# Which side chains matter in a nanobody against the ribonuclease P protein component?

The target here is the ribonuclease P protein component from a Flavobacteriales bacterium, possibly just one domain of it. It partners with a catalytic RNA that trims precursor tRNAs.

Target sequence: MSKHTFGKSHRLKSKKQIEWLFVEGNSFIEFPLRVVWLCTEATESSVQIAFSISKKSLPKAVHRNHVKRLLRDSYRRQNQALKSMVHEKGKQLQMMFIFLDKQLWKYHDLDNKISVTLKRLQEEL

The binder is a nanobody (VHH), and this is where it started:

Starting design: QVKLEESGGGLVQAGRSLRLSCAASEHFSSFYFMGWFRQAPGKERESVAVINIVKDRISYADSVKGRFTISRDNAKKTLYLQMNSLKPEDTAVYYCAALSKSDPAKLSWGQGTQVTVSS

This is the structural model for those sequences.
């Protein structure tokens, strides 16, 4: 399946995009994740993502960075079907995965939750 | 602070039904989400049924679709979970939780109510 994204980064980078996502986006919870997402028409298809962990959830930065790394790695391993669907539909997908738990999770359990979350996103598109 | 109090748990035979209730201290209009979650021994907590209050949209875990129904009474500030055709696999502590608009970075949790389904 083609991954062509006409020069655009896969990461959600702009503060304006993030703020707009929270205002205009759709949302669901697949605990421990809240997913906020917006799918729009675009001249070139893209999938952009950000990961967020609140200080209220995990006060220590080392724990937040650890969880963020695990989520990012799991997403990168499993995102091909979602990217292909977005490309086939000629859309732009912007999303944020927000970690809601106060405890660290094992990679295997987070990886399973990412899998379920990505399947659910494909059903929502 | 949002206060949530679950009730209605208990021991029940497989194939039977239970109805859980959750009384909230605030009107539901102050939440982004409200729902039911569960945790079985040795398992991570999982979503069971969640209402997106803003969009008035309900979602269910695949394992409970067609058997469980979430509903609410806004005037009573009470959330319900009707659990039909219960299975031993549904045995867990069930939690009510809400994501408040005033603190949208973490869920507020109830104390939980035990549901035990015997074969």
């Amino acid at each position: 399946m083609s991954k062509h994204t006409f020069g655009k980064s896969h990461r959600l980078k702009s503060k304006k995009q993030i703020e707009w996502l929270f205002v205009e986006g759709n949302s669901f919870i697949e605990f421990p994740l809240r997913v906020v997402w917006l799918c729009t028409e675009a001249t070139e298809s893209s999938v952009q993502i950000a990961f967020s962990i609140s200080k209220k959830s995990l006060p220590k930065a080392v724990h937040r960075n650890h969880v963020k790394r695990l989520l990012r790695d799991s997403y990168r391993r499993q995102n091909q079907a979602l990217k292909s669907m977005v490309h086939e539909k000629g859309k732009q997908l912007q999303m944020m995965f927000i970690f809601l738990d106060k405890q660290l999770w094992k990679y295997h359990d987070l990886d399973n939750k990412i899998s379920v979350t990505l399947k659910r996103l494909q059903e929502e598109l | 602070q949002v206060k949530l109090e679950e009730s209605g748990g208990g021991l029940v035979q497989a194939g039977r039904s239970l109805r859980l209730s959750c009384a909230a201290s605030e009107h539901f209009s102050s939440f982004y989400f409200m729902g039911w979650f569960r945790q079985a021994p040795g398992k991570e907590r999982e979503s069971v049924a969640v209402i997106n209050i803003v969009k008035d949209r309900i979602s269910y875990a695949d394992s409970v679709k067609g058997r469980f129904t979430i509903s609410r009474d806004n005037a009573k500030k009470t959330l319900y979970l009707q659990m039909n055709s219960l299975k031993p696999e549904d045995t867990a502590v069930y939690y009510c939780a809400a994501l408040s608009k005033s603190d949208p970075a973490k869920l507020s949790w109830g104390q939980g109510t035990q549901v035990t389904v015997s074969s």

In the starting model, CDR1 and CDR2 sat along a target strand running from Asn26 to Ile29. The binder's Phe33 packed there and against the target's Arg34, while its Asn52 side chain hydrogen-bonded to the backbone of Ser27. Further along CDR2, Arg57 paired with the target's Glu124 and Ser59 hydrogen-bonded to Arg120, both on a helix. CDR3 covered the loops around Lys56 and Leu100, with Asp103 in a salt bridge to Lys56. Framework residues, including Phe37 and Trp109, packed around Phe31.

Everything below, structures and gains, losses and ties alike, was computed; nothing was measured at the bench. Each variant was compared with the best design so far, which I'll call the template.

## Asn52→Gly

This swap was in CDR2. Asn52 used its side chain to hydrogen-bond to the backbone of the target's Ser27.

My guess, going by the predictions, is that Asn52→Gly weakens binding by a large margin. The template stayed as it was. The model gave no trustworthy placement for the variant, so there are no new contacts to read. Glycine has no side chain to make that hydrogen bond, which probably matters.

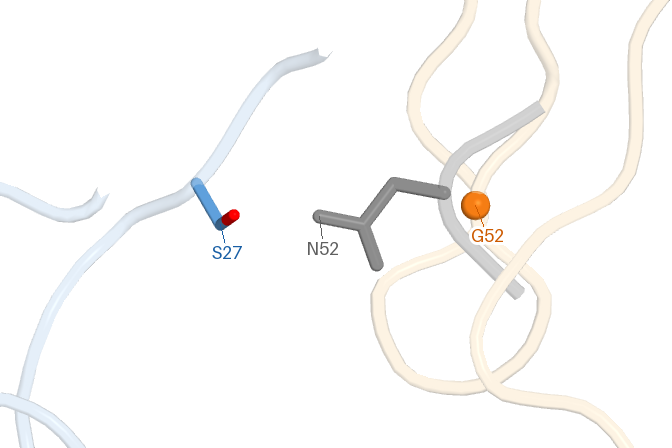
Asn52→Gly in close-up, with the old side chain in gray, the new one in orange and the target's Ser27 in blue, laid onto the earlier design's pose. In every panel, a dashed line is a polar contact in that particular model; the text goes by what most predictions agree on, which may be fewer bonds.

## Ala105→Pro + Lys106→Tyr

Both swaps were in CDR3. Ala105 made a hydrogen bond to the target's Ser57 through its own backbone, and Lys106 sat near the target's Lys102, positive beside positive.

The double variant, set against the template, was predicted to be a much weaker binder of the target, so neither swap was kept. Again the complex could not be placed with any certainty. Proline lacks the backbone NH that other residues have and is stiff, so it may have been the problem, but this pair can't separate the two swaps.

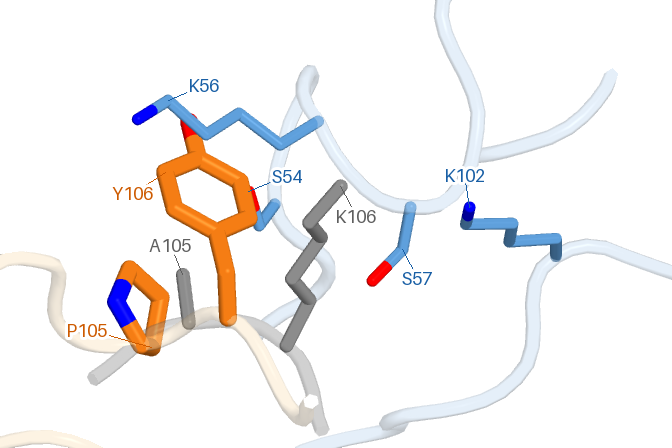
Ala105→Pro and Lys106→Tyr in close-up near the target's Ser54, Lys56, Ser57 and Lys102, laid onto the earlier design's pose.

## Lys55→Arg

Lys55, in CDR2, only grazed the target's Gly25 and Asn26. The swap kept the positive charge and made the side chain bulkier.

Lys55→Arg vs. the template, predicted binding: a large advantage to the template, which was retained. No dependable pose came out for the variant. The contacts don't explain so big a drop from such a conservative swap, and I'd leave it at that.

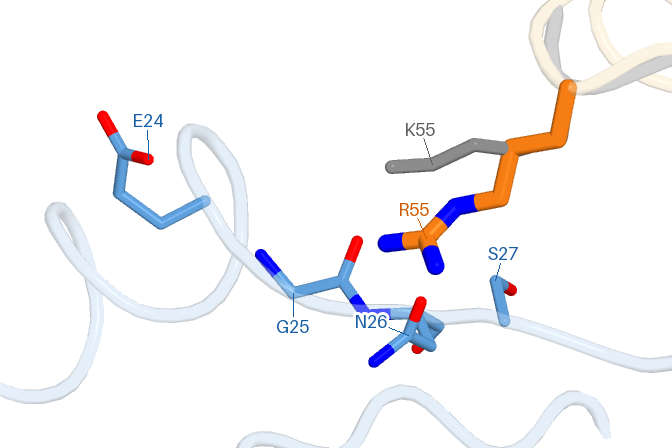
Lys55→Arg in close-up beside the target's Glu24, Gly25, Asn26 and Ser27, laid onto the earlier design's pose.

## Ser59→Ala

Ser59, at the far end of CDR2, hydrogen-bonded to the target's Arg120.

For binding to the target, Ser59→Ala was predicted to be very harmful, and the template kept its serine. The variant's position was too uncertain to list contacts. Alanine is about the same size but has no hydroxyl, so the likely cost is a polar partner for Arg120.

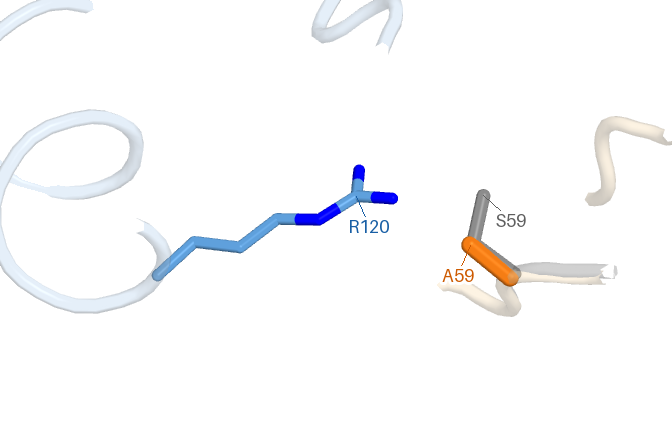
Ser59→Ala in close-up with the target's Arg120, laid onto the earlier design's pose.

## Asn52→His

Back to Asn52 and its side-chain hydrogen bond to the backbone of Ser27, this time with a larger, ring-shaped polar residue.

My guess from the modelling is that Asn52→His weakens binding, and badly. The template was unchanged. No reliable contacts could be assigned to His52. Histidine can hydrogen-bond too, so being polar is apparently not enough here; its different size and shape may not suit the spot.

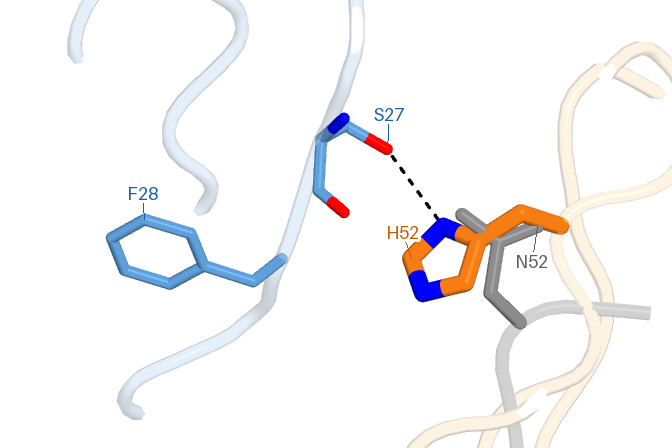
Asn52→His in close-up with the target's Ser27 and Phe28.

## Asn52→Lys + Ser59→Gly

This variant changed both CDR2 hydrogen-bonding positions at once: Asn52, which held the backbone of Ser27, and Ser59, which held Arg120.

Set against the template, the pair was predicted to be a far weaker binder, and neither swap was carried forward. The model was not sure where the variant sat. Losing both original polar side chains plausibly hurt, though the result doesn't say how much each contributed.

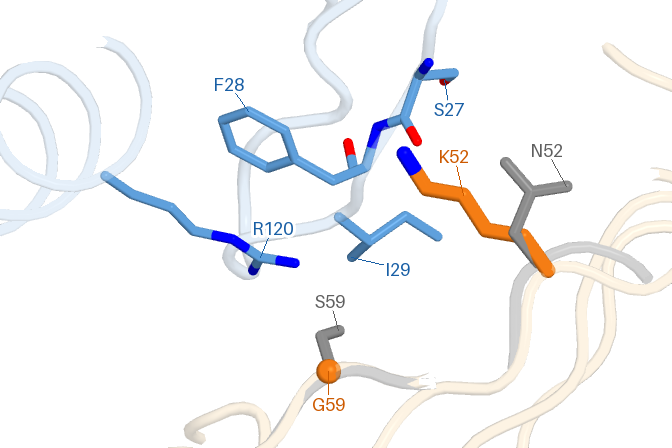
Asn52→Lys and Ser59→Gly in close-up with the target's Ser27, Phe28, Ile29 and Arg120, laid onto the earlier design's pose.

## Ser59→Asp

Here the serine facing Arg120 was exchanged for an acid.

Ser59→Asp vs. the template, predicted binding: advantage to the variant. Asp59 joined the template. It formed a salt bridge with Arg120, where serine had offered only a hydrogen bond. It also came close to the target's Glu124, a like charge, but the attraction to Arg120 probably outweighed that.

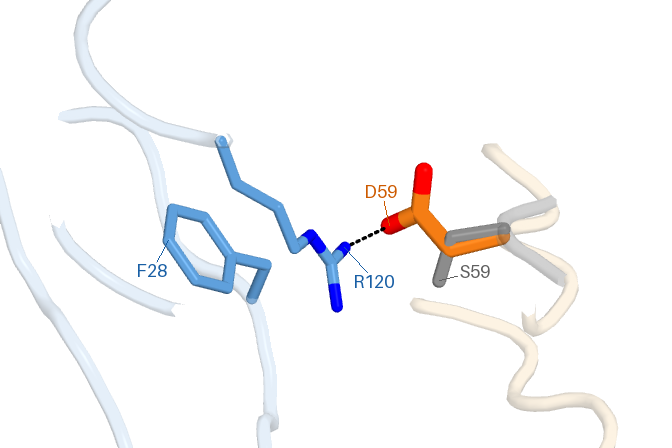
Ser59→Asp in close-up with the target's Phe28 and Arg120.

## Phe33→Leu

Phe33, in CDR1, packed on the target's Ser27, Phe28, Ile29 and Arg34.

For binding to the target, Phe33→Leu was predicted to be harmful, by a wide margin, so the phenylalanine stayed. Leu33 still reached Ile29 and Arg34 but no longer touched Ser27 or Phe28. The binder's Ser47 side chain picked up a hydrogen bond to the backbone of Ile29, while Lys106 again sat near Lys102. The smaller, non-aromatic side chain probably covers this strand too poorly.

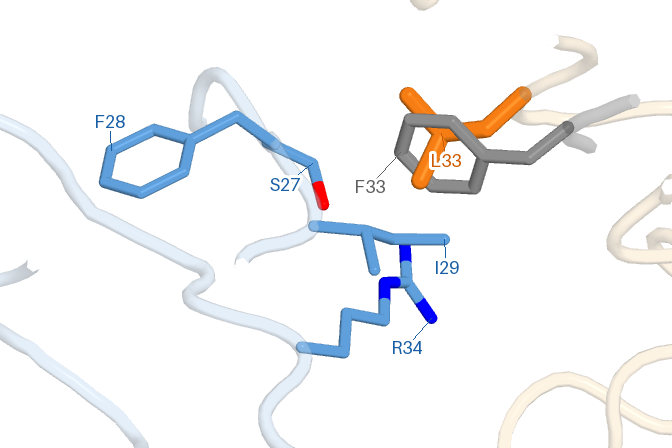
Phe33→Leu in close-up with the target's Ser27, Phe28, Ile29 and Arg34.

## Pro104→Trp + Leu107→Phe

Both swaps enlarged CDR3 side chains. Pro104 lightly brushed the target's Arg34 and Leu100; Leu107 packed on Phe31 and Leu100.

My guess, on the computed ranking, is that this pair weakens binding, clearly though not drastically. The template kept Pro104 and Leu107. Oddly, the variant gained contacts: Trp104 packed on Phe22, Met96 and Ile98 and made a backbone hydrogen bond to Arg34, Phe107 added Ile29, and the binder's Tyr32 now packed on Arg34. The contacts don't explain the loss, and the two swaps weren't separated.

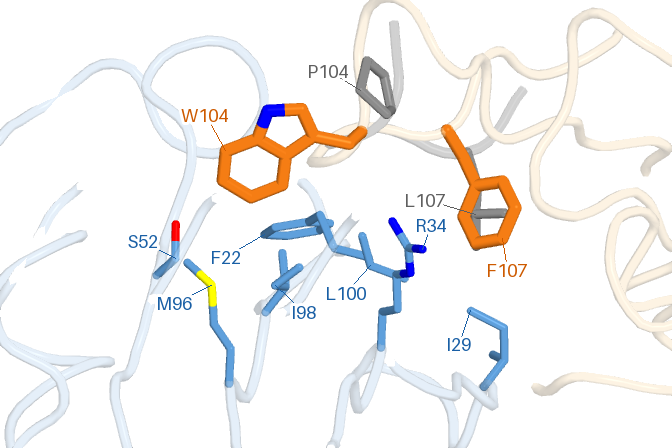
Pro104→Trp and Leu107→Phe in close-up with the target's Phe22, Ile29, Arg34, Ser52, Met96, Ile98 and Leu100.

## Ala105→Tyr

Ala105 offered the target little beyond its backbone hydrogen bond to Ser57.

The Ala105→Tyr variant, set against the template, was predicted to be a stronger binder of the target, and Tyr105 was carried forward. The ring packed on the target's Phe22, Ser52 and Ile98, and the binder's Tyr32 packed on Arg34. The backbone hydrogen bond to Ser57 was gone. A large aromatic side chain probably pays here by covering greasy surface that alanine couldn't reach.

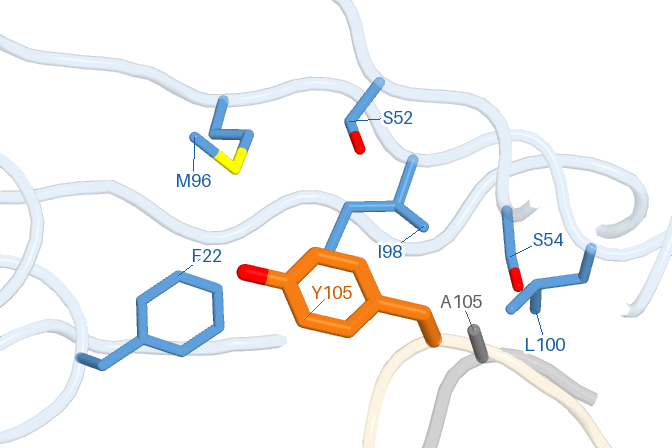
Ala105→Tyr in close-up with the target's Phe22, Ser52, Ser54, Met96, Ile98 and Leu100.

## Phe33→His

Position 33 again. In the current template, Phe33 packed on Ser27, Phe28 and Ile29.

Phe33→His vs. the template, predicted binding: a tie, near enough, so the template kept Phe33. His33 held the same packing and added a hydrogen bond to Ser27, and the binder's Ser47 side chain bonded to the backbone of Phe31. Histidine is also a flat aromatic ring, which may be why it stood in for phenylalanine; the new polar contact may simply have offset some lost greasiness.

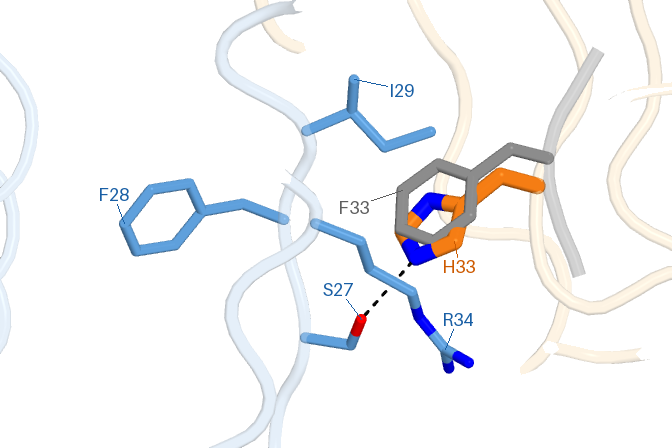
Phe33→His in close-up with the target's Ser27, Phe28, Ile29 and Arg34.

## Asn52→Ile

Asn52 was still hydrogen-bonding to the backbone of Ser27. This swap put a greasy, branched side chain there.

For binding to the target, Asn52→Ile was predicted to be strongly harmful, and Asn52 remained. The variant had no pose worth interpreting. Isoleucine can't hydrogen-bond through its side chain, so the link to Ser27 was probably missed.

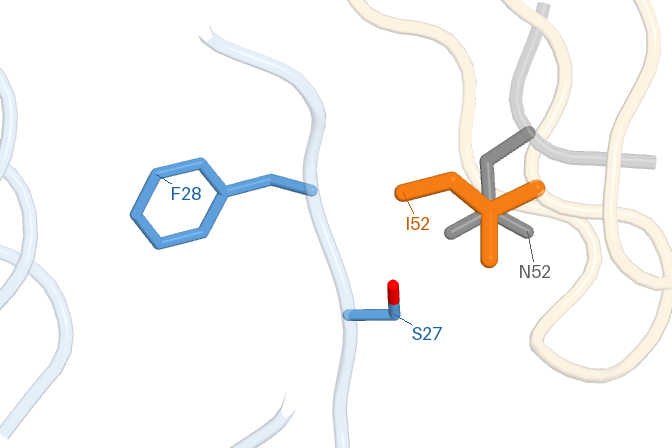
Asn52→Ile in close-up with the target's Ser27 and Phe28.

## Lys106→Tyr

In the template of this point, Lys106 lay against the target's Lys56, an awkward match of charges. This was the swap seen earlier beside Ala105→Pro, now alone and next to Tyr105.

My guess, from the predictions, is that Lys106→Tyr strengthens binding, so Tyr106 went into the template. It packed on Lys56, Ser57 and Lys102 and hydrogen-bonded to Lys102, while the binder's Lys55 gained a hydrogen bond to Asn26. Swapping a positive charge for a neutral aromatic probably suits this lysine-rich patch.

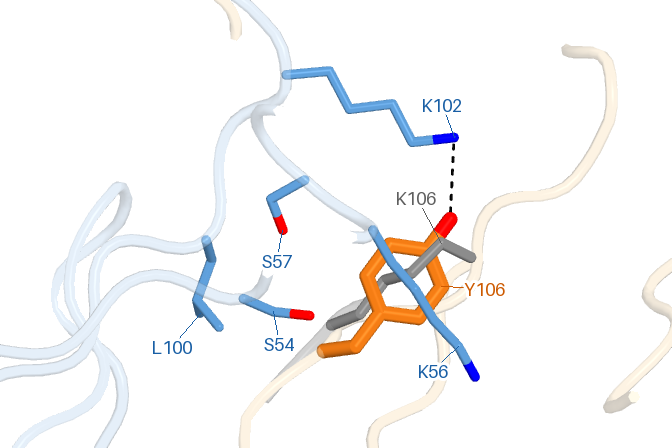
Lys106→Tyr in close-up with the target's Ser54, Lys56, Ser57, Leu100 and Lys102.

## Phe33→His + Leu99→Ile

Phe33 packed on Ser27, Phe28, Ile29 and Arg34. Leu99, in CDR3, packed on Arg34.

Set against the template, this double variant was predicted to be a stronger binder, and both swaps were carried forward. His33 kept the old packing and added its hydrogen bond to Ser27; Ile99 touched Leu100 as well as Arg34. Lys55 now packed on Asn26 and Tyr106 on Ser54, while the binder's Arg45 let go of Phe31. Phe33→His alone had been a tie in a slightly earlier template, which hints at Ile99 or the combination, but Leu99→Ile was never tried alone.

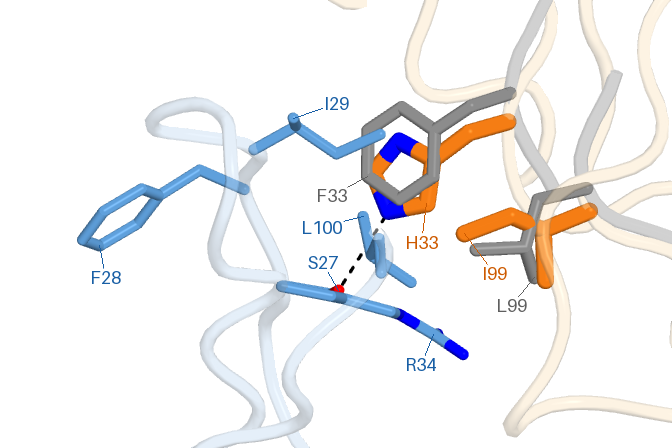
Phe33→His and Leu99→Ile in close-up with the target's Ser27, Phe28, Ile29, Arg34 and Leu100.

## Asp103→Tyr + Pro104→Glu

Asp103 held its salt bridge with the target's Lys56. Pro104 packed on Phe22 and made a backbone hydrogen bond to Arg34.

Asp103→Tyr + Pro104→Glu vs. the template, predicted binding: a large advantage to the template, which kept both residues. Glu104 preserved what Pro104 had done, but Tyr103 merely skimmed Lys56. Arg45 regained Phe31, and Tyr106 lost Ser54. The missing salt bridge is the likeliest cost, though the swaps weren't tested apart.

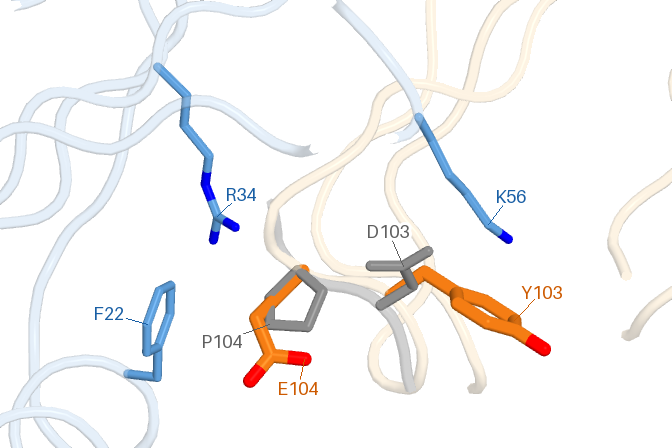
Asp103→Tyr and Pro104→Glu in close-up with the target's Phe22, Arg34 and Lys56.

## Where it ended up

The overall best was the template carrying Phe33→His, Ser59→Asp, Leu99→Ile, Ala105→Tyr and Lys106→Tyr. It is predicted to bind far more strongly than the starting design, with a confidently modelled interface.

Final design: QVKLEESGGGLVQAGRSLRLSCAASEHFSSFYHMGWFRQAPGKERESVAVINIVKDRIDYADSVKGRFTISRDNAKKTLYLQMNSLKPEDTAVYYCAAISKSDPYYLSWGQGTQVTVSS

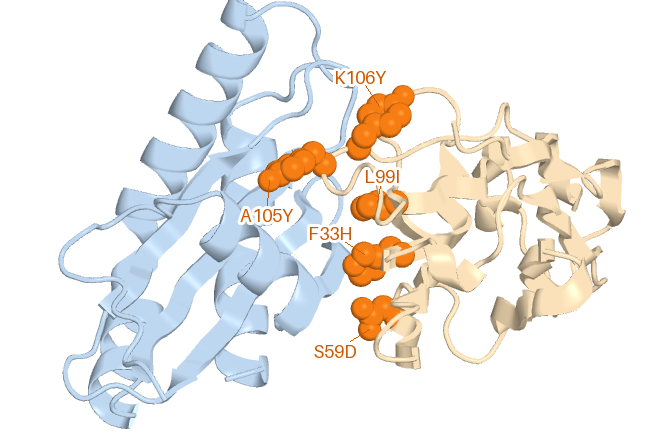
The whole final complex, with the target in pale blue, the binder in pale orange and the side chains that differ from the start as orange spheres.

## What this target wants from a binder

The predictions favor keeping Asn52 for the backbone of the target's Ser27: glycine, histidine and isoleucine each ranked far lower, as did lysine in a pair. At 59 they favor an acid facing Arg120, with serine second and alanine well behind. Nearby, Arg57 is worth keeping opposite Glu124.

Position 33 wants an aromatic ring against the Ser27–Ile29 strand. Phenylalanine and histidine came out about even, and leucine far behind. Isoleucine at 99 looks promising beside Arg34 and Leu100, but was seen only together with His33.

In CDR3, the predictions favor tyrosine at 105, over Phe22, Ser52, Met96 and Ile98, and tyrosine at 106, against Lys56 and Lys102. Avoid a positive charge at 106, and be wary of proline at 105, which was tested only in a pair. An acid at 103 suits Lys56. I'd leave Pro104 and Leu107 alone, since bulkier versions together ranked lower despite touching more, and I'd keep Lys55 too, even though the contacts don't say why arginine did so poorly.